# Fitting a minibinder to a Sphingomonas response regulator

The starting design was a 63-residue minibinder that laid its second helix across a response regulator from Sphingomonas, with its first helix and the connecting loop touching alongside. All structures and outcomes described here were computed, so they are plausible predictions that no measurement has confirmed.

Target sequence: MPGVTKPLAGQLIVQIEDDSFLANYVGETVASAGAQIIGPARNADEGARLIQRLRVKPNAILVSATIFGVAETCLARALADLDAPVLLVRKDQRRREPPFPYAAVLTLPFAAHQVVDSLSKLRVVAGSRPACPKAIGGSLTPA

Starting binder: MSEDDRQIRRFREYIRAFLGQPNPPYLPDTREFFLAYIRFYARDEGLRERMLRVLEEELRKAA

Predicted complex (target, then binder):
């Protein structure tokens, strides 16, 4: 289908997900939709290190709500410094709010098209957000 | 109880937890999600068929 543009073509998506099934299901979905996926990082420390090594700002970061405990600060700081839109993956409505803002949420159970649609809507809502004019956390970014 | 029996019990409870929410999810999307779950976790054809039967039973009850 050479004339058909895949819905996430040209996007770079970071995945931070501790659940092996969700990592596989969401990761394959995103890749099949045309995006490049980085990850999965399987815990907060891996997530923070992954973000610190990025050479470019991703279009979105998929973060599982189960990654954050009550005292998680390292990943939250890395996400804040990166300033890319976060799509929160939540297991159920009873989870406490994460210690960081997020642009959208996917709540289990969801179909593959919901993942793609949510990421596509993030592009429209967030627009082409410019990279942070000043990288205060230069030691935390691949620079 | 066998490990397969425990996995089937956990799976049924997991499905019921989602279907019992105050705002139950759209059933076709729920089916797609759990079909992917079964493909990921079922170690053999026998377990896969058992898990599929459980899924169909729970979805039928919710319909």
């Amino acid at each position: 289908m050479p004339g058909v543009t895949k819905p996430l073509a040209g996007q770079l998506i970071v995945q931070i997900e501790d659940d092996s099934f969700l990592a596989n299901y969401v990761g394959e979905t995103v890749a099949s939709a045309g995006a490049q996926i980085i990850g999965p990082a399987r815990n907060a420390d891996e997530g923070a290190r992954l973000i610190q090594r990025l050479r470019v700002k991703p279009n979105a970061i998929l973060v599982s709500a189960t990654i954050f405990g009550v005292a998680e600060t390292c990943l939250a700081r890395a996400l804040a410094d990166l300033d890319a839109p976060v799509l929160l993956v939540r297991k159920d409505q009873r989870r406490r709010e994460p210690p960081f803002p997020y642009a959208a949420v996917l709540t289990l159970p969801f179909a593959a098209h919901q993942v793609v649609d949510s990421l596509s809507k993030l592009r429209v809502v967030a627009g082409s957000r410019p990279a942070c004019p000043k990288a205060i956390g230069g030691s935390l970014t691949p620079a | 109880m066998s490990e397969d029996d425990r996995q089937i019990r956990r799976f049924r409870e997991y499905i019921r937890a989602f279907l019992g929410q105050p705002n139950p999810p759209y059933l076709p999307d729920t089916r797609e999600f759990f079909l992917a779950y079964i493909r990921f976790y079922a170690r053999d054809e026998g377990l896969r068929e058992r898990m599929l039967r459980v899924l169909e039973e729970e979805l039928r009850k919710a319909a």

On the binder's second helix, Phe33 sat between a target helix carrying Phe21 and Tyr25 and a target loop running from Leu108 to Ala111. Binder residues Ala36, Tyr37, Phe40 and Tyr41 gathered around the target's Phe21, while the binder's Phe18, Pro25 and Thr30 met Pro109 in that loop. The binder's Asp29 and Glu32 added hydrogen bonds to the target helix just beyond it.

## The hydrophobic face and its borders

The first trial, Phe33Pro, weakened the modelled interaction. Phenylalanine had reached the target's Phe21, Leu22, Tyr25, Leu108, Pro109 and Phe110, whereas proline only grazed Tyr25, and the binder shifted. Losing so much hydrophobic contact was the likely cost, perhaps compounded by proline's tendency to distort helices.

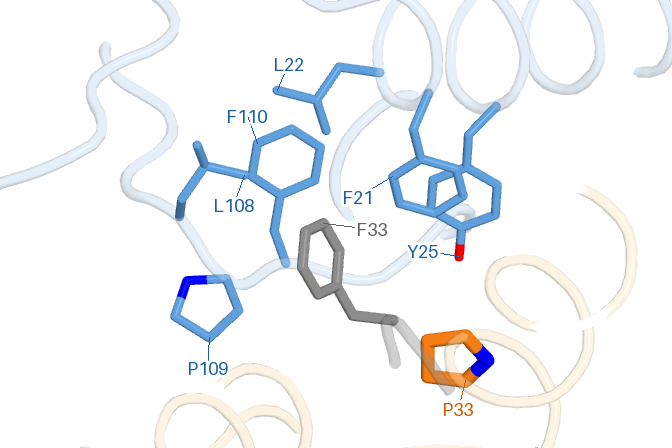
Phe33Pro, with the old side chain in gray, the new one in orange, and target residues including Phe21, Tyr25 and Phe110 in blue. Each close-up shows one of several predicted models, with close polar atoms joined by dashes; the discussion ignores those that don't recur across predictions.

With Ala36Glu, the predicted interaction became much weaker. Alanine's methyl group had nestled against the target's Phe21 and Tyr25, and the variant could not be placed reliably. A longer, charged side chain probably fitted poorly against those rings.

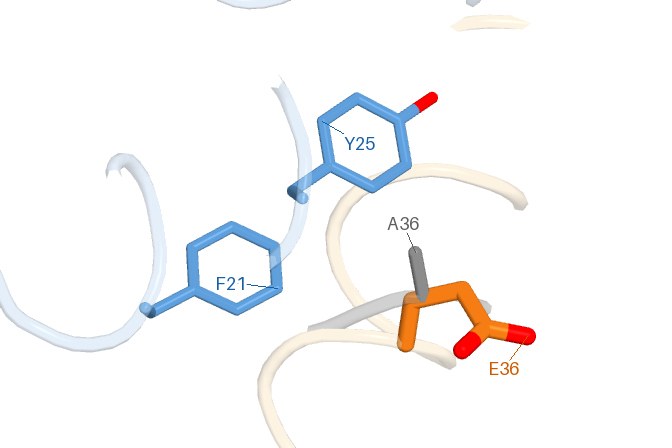
Ala36Glu beside target residues Phe21 and Tyr25.

In the first helix, Tyr14His made the modelled interaction weaker. Tyrosine had only brushed the target's Leu108, and histidine made no lasting contact. So marginal a contact does little to explain the result.

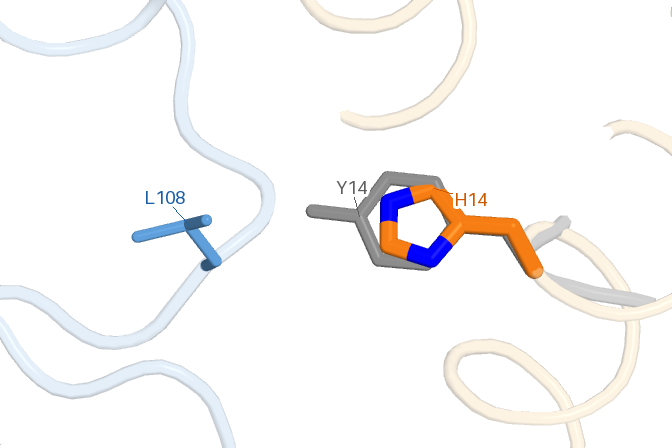
Tyr14His, shown with the target's Leu108.

Tyr41Lys, farther along the second helix, also gave a weaker predicted interaction. The tyrosine had leaned on the target's Phe21, but lysine found no steady partner, and the binder's Glu32 lost its hydrogen bond to the backbone of target Ala112. A flexible, charged chain was apparently a poor substitute for a ring.

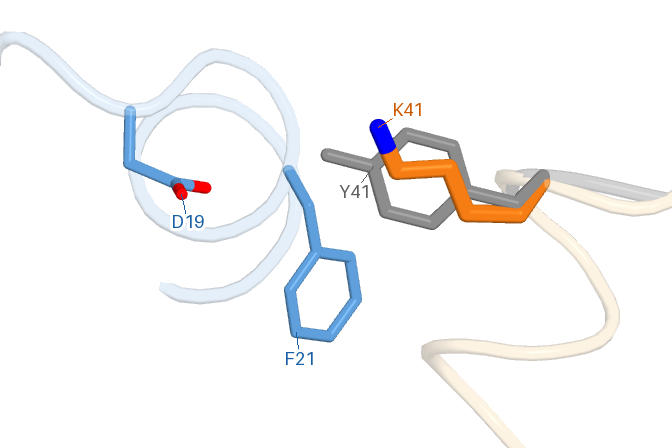
Tyr41Lys with target residues Asp19 and Phe21.

The loop change Pro25Glu weakened the computed interaction sharply. The binder's proline had rested against target Pro109, and with glutamate no dependable binding arrangement emerged. Proline restricts the backbone, so it may have shaped the loop as well as supplying a nonpolar contact.

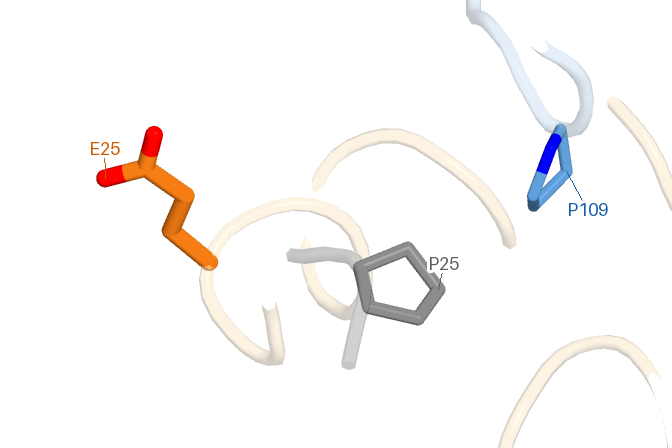
Pro25Glu laid onto the earlier design's pose, with target Pro109.

Phe33Leu left the modelled interaction far weaker. Where phenylalanine had bridged the target's helix and loop, leucine gave no trustworthy placement of the binder. Hydrophobicity alone seemed insufficient: like proline, leucine lacks the reach and flat surface of an aromatic ring.

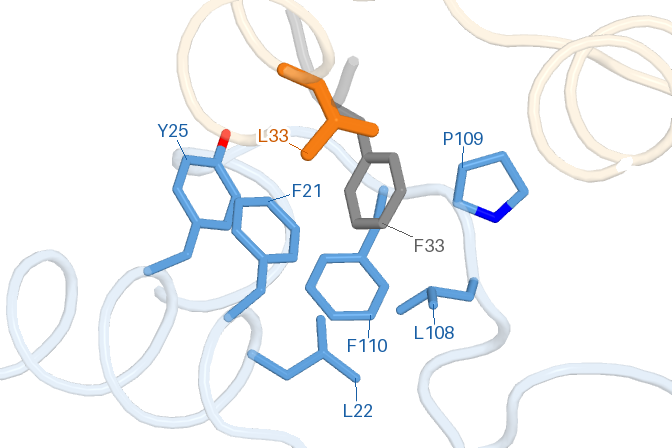
Phe33Leu among target residues Phe21, Leu22, Tyr25 and Leu108 to Phe110.

## The binder's loop and the start of its second helix

Thr30Ala strengthened the modelled interaction, and this variant became the current lead. Alanine touched the target's Pro109 as threonine had, and the binder's Phe34 now reached it too. In the binder's loop, Gln21 gained a hydrogen bond to the backbone of target Gln93, and Asn23 also bonded to that residue. A smaller side chain that favors helices may have let the surfaces settle closer.

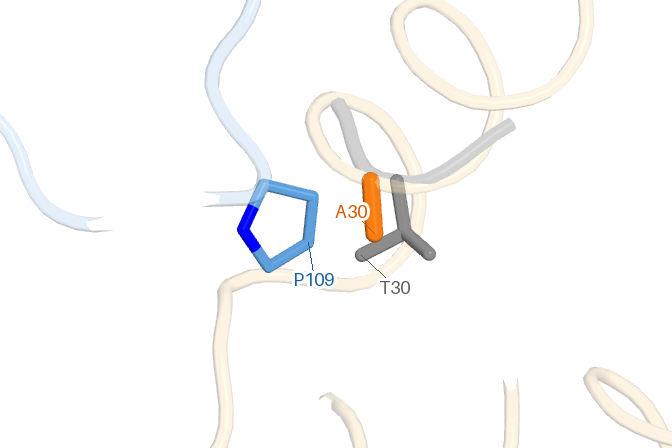
Thr30Ala next to the target's Pro109.

Made on that new lead, Glu32Asn produced a much weaker predicted interaction. Glutamate had lain against target Ala111 and hydrogen-bonded to the backbone of Ala112, and asparagine kept neither contact. The binder's Gln21 also traded target Gln93 for the backbone of Pro109. A carboxylate suits the exposed backbone NH groups at the start of a helix, and the shorter, neutral asparagine probably could not fill that role.

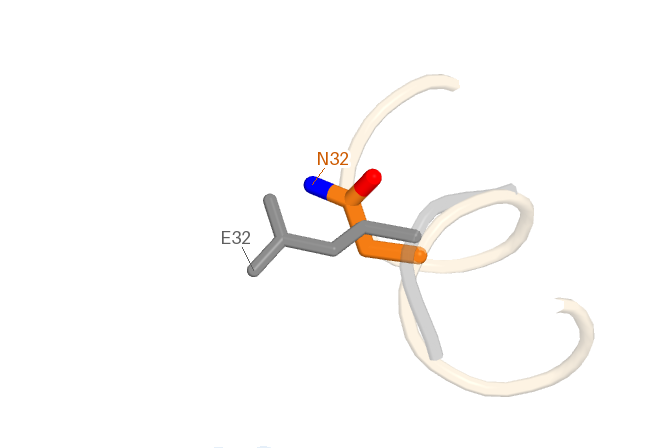
Glu32Asn, with the old binder laid onto the new pose and no target residue near enough to draw.

The computed interaction was also far weaker with Pro25Leu. Leucine retained the contact with target Pro109 and added Phe110, but the binder's Gln21 and Asn23 lost hydrogen bonds to target Gln93. Together with the glutamate trial, this suggested that proline's hold on loop shape mattered more than extra hydrophobic surface.

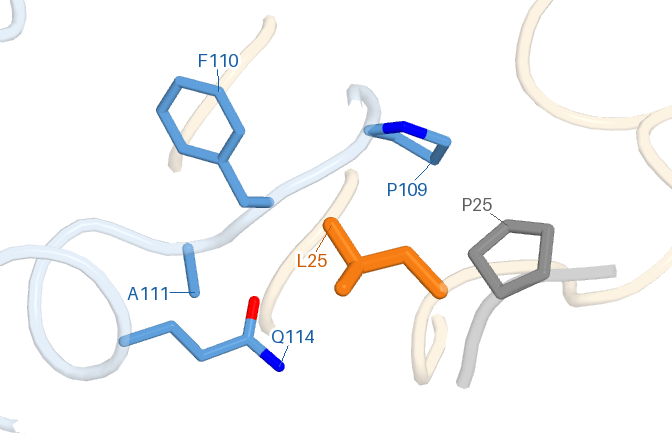
Pro25Leu with target residues Pro109, Phe110, Ala111 and Gln114.

Asn23Asp left the modelled interaction essentially unchanged, and the current lead kept its asparagine. This loop residue lost its side-chain hydrogen bond to target Gln93 while keeping the one from its backbone, so the side-chain bond appeared to contribute little.

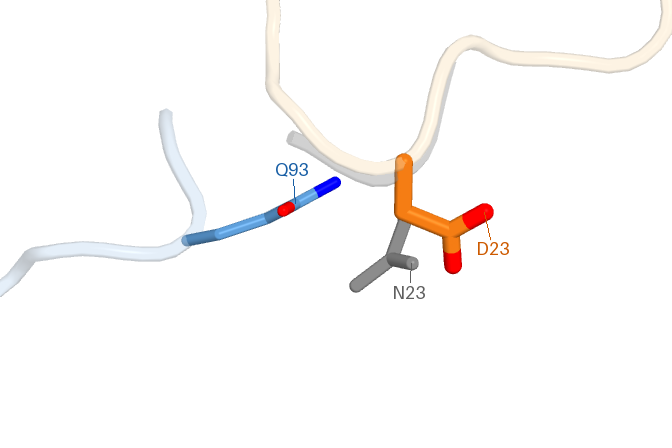
Asn23Asp beside the target's Gln93.

With Asp29Asn, the predicted interaction grew stronger, and the change joined Thr30Ala in the current lead. Aspartate had hydrogen-bonded to target His113, whereas asparagine bonded to both His113 and Gln114 while staying against Ala111. The binder's Asn23 lost its side-chain bond to target Gln93. An amide can donate as well as accept hydrogen bonds, though simply removing the charge may have been what helped.

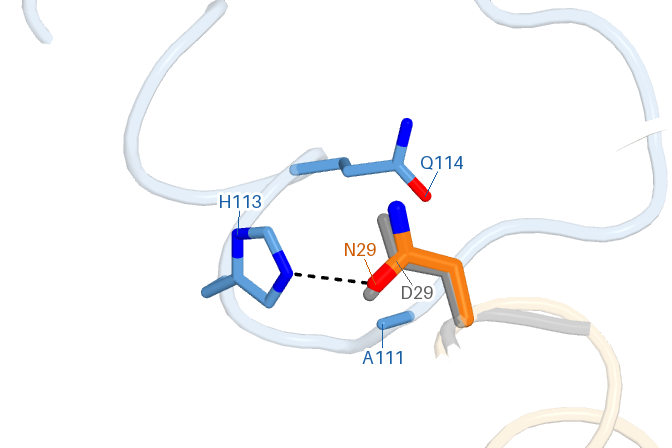
Asp29Asn with target residues Ala111, His113 and Gln114.

## Along the two helices

Tyr14Ile made no real difference to the computed interaction and was not kept. In this lead, neither residue stayed in touch with the target. Since histidine had fared worse earlier, the position might prefer a more hydrophobic side chain for reasons internal to the binder.

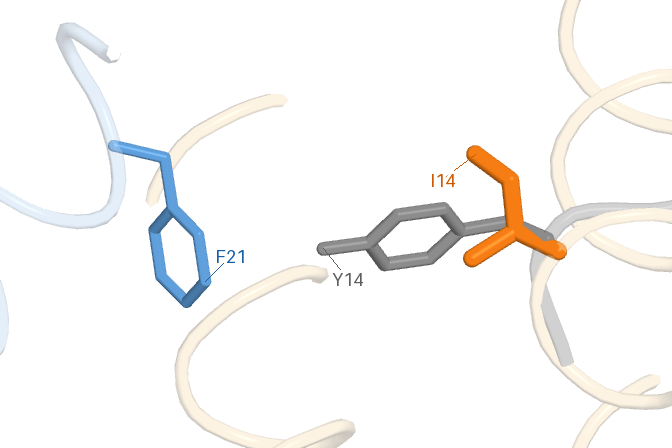
Tyr14Ile, shown with the target's Phe21.

Ala30Arg greatly weakened the modelled interaction. Arginine still met target Pro109, but its binder neighbor Asn29 lost the hydrogen bonds to target His113 and Gln114. Accommodating a long, charged side chain probably disturbed this end of the helix.

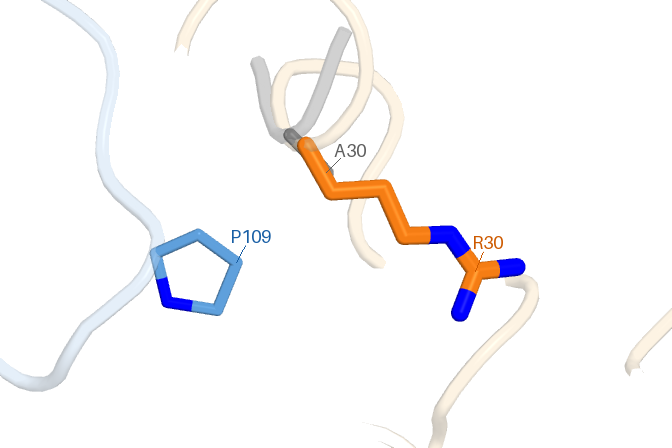
Ala30Arg beside target residue Pro109.

A much weaker predicted interaction followed Ala36Arg as well. Contact with the target's Phe21 and Tyr25 survived, while the binder's Asn29 lost its bond to target His113. With both glutamate and arginine faring badly, the likely problem was bulk, or charge of either sign, against the aromatic patch.

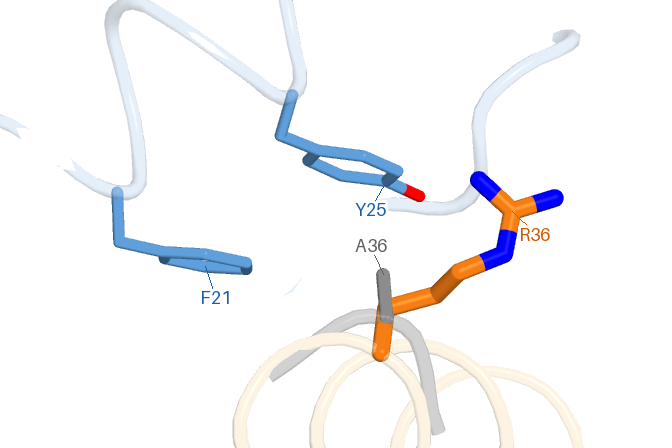
Ala36Arg with the target's Phe21 and Tyr25.

In the first helix, Phe18Leu made the modelled interaction stronger and was carried into the current lead. Leucine stayed against the target's Leu108 and Pro109 but gave up phenylalanine's contact with Lys91. The smaller hydrophobic group may have fitted more comfortably, although the contacts alone do not explain the gain.

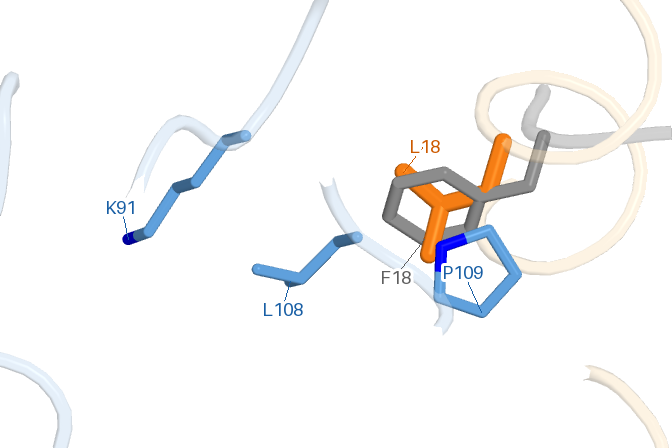
Phe18Leu with target residues Lys91, Leu108 and Pro109.

Tyr37Arg, in the second helix, weakened the computed interaction severely. Tyrosine had been part of the cluster around target Phe21, and with arginine the binder's position became uncertain. As at binder position 41, a positive charge seemed unable to replace contact between rings.

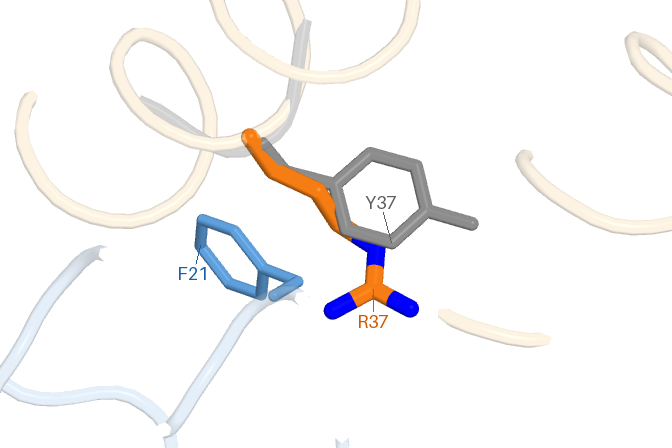
Tyr37Arg laid onto the earlier design's pose, with target Phe21.

## Around the target's Gln93, Pro109 and Gln114

The predicted interaction held about level with Pro22Asn, which was not adopted. This loop proline had touched target Gln93, and asparagine made no stable contact. The binder's Gln21 and Asn23 also lost hydrogen bonds to Gln93. Those bonds therefore looked dispensable, and their loss alone probably did not account for the Pro25Leu result.

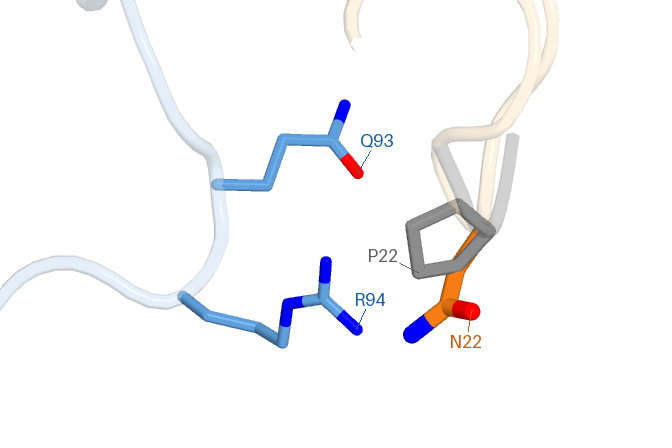
Pro22Asn with target residues Gln93 and Arg94.

Ala30Lys gave a weaker modelled interaction. Lysine remained against target Pro109, but the binder's Pro25 lost touch with that residue, its Pro22 left target Gln93, and its Glu32 lost the bond to target Ala112. As with arginine, a long side chain here seemed to dislodge nearby contacts.

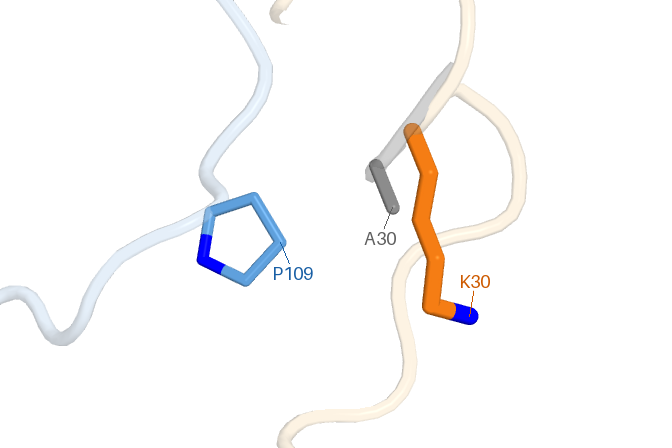
Ala30Lys next to the target's Pro109.

After Asn29Val, the computed interaction was about as strong as before, so the current lead stood. Valine gave up the hydrogen bonds to target His113 and Gln114, but still touched Ala111 and Gln114 and added Phe110. Bonds from the binder's loop to target Gln93 were lost too. That valine matched asparagine suggested that shedding aspartate's charge had mattered more than adding a hydrogen bond, or that nonpolar contact could compensate.

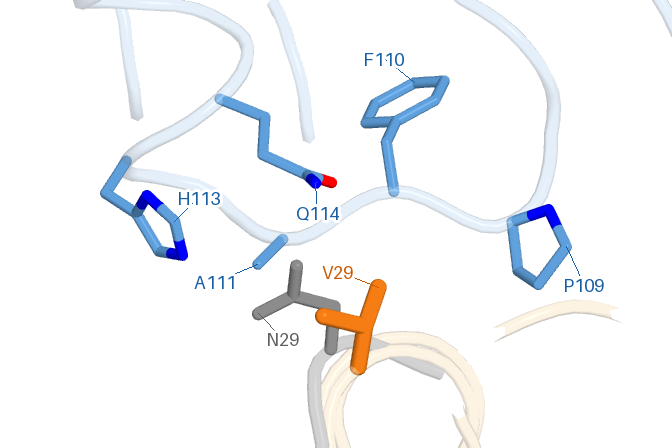
Asn29Val with target residues including Phe110, Ala111, His113 and Gln114.

## The interface as a whole

The best design was Phe18Leu/Asp29Asn/Thr30Ala. Its modelled interaction was far stronger than the starting design's, and its interface was predicted with confidence.

Final binder: MSEDDRQIRRFREYIRALLGQPNPPYLPNAREFFLAYIRFYARDEGLRERMLRVLEEELRKAA

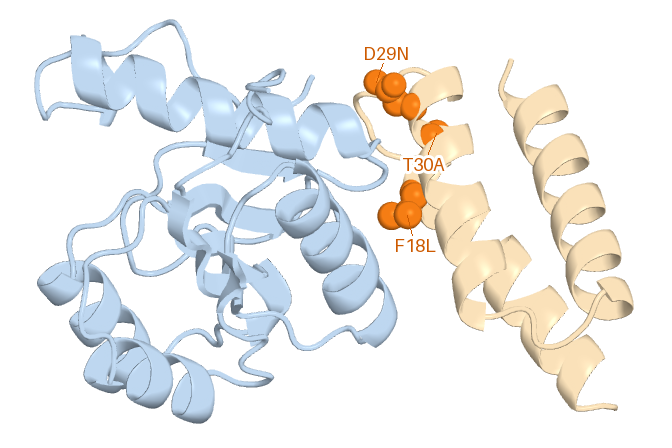
The final complex, with the target in pale blue, the binder in pale orange and the changed side chains as orange spheres.

Against this target, the predictions favored an aromatic binder face: Phe33 spanning the target's helix and loop, with Tyr37 and Tyr41 around target Phe21. The binder's Phe40 shared that patch but was never varied. They also favored small alanines at binder positions 30 and 36, leucine over phenylalanine at 18, proline at 25, and glutamate at 32 to reach the backbone of target Ala112. A neutral residue, asparagine or valine, suited binder position 29, while the loop's bonds to target Gln93 appeared optional.

The changes to avoid, by the same predictions, were removing the ring at binder position 33, swapping the tyrosines at 37 or 41 for charged residues, replacing Pro25 or Glu32, and putting long, charged side chains at 30 or 36.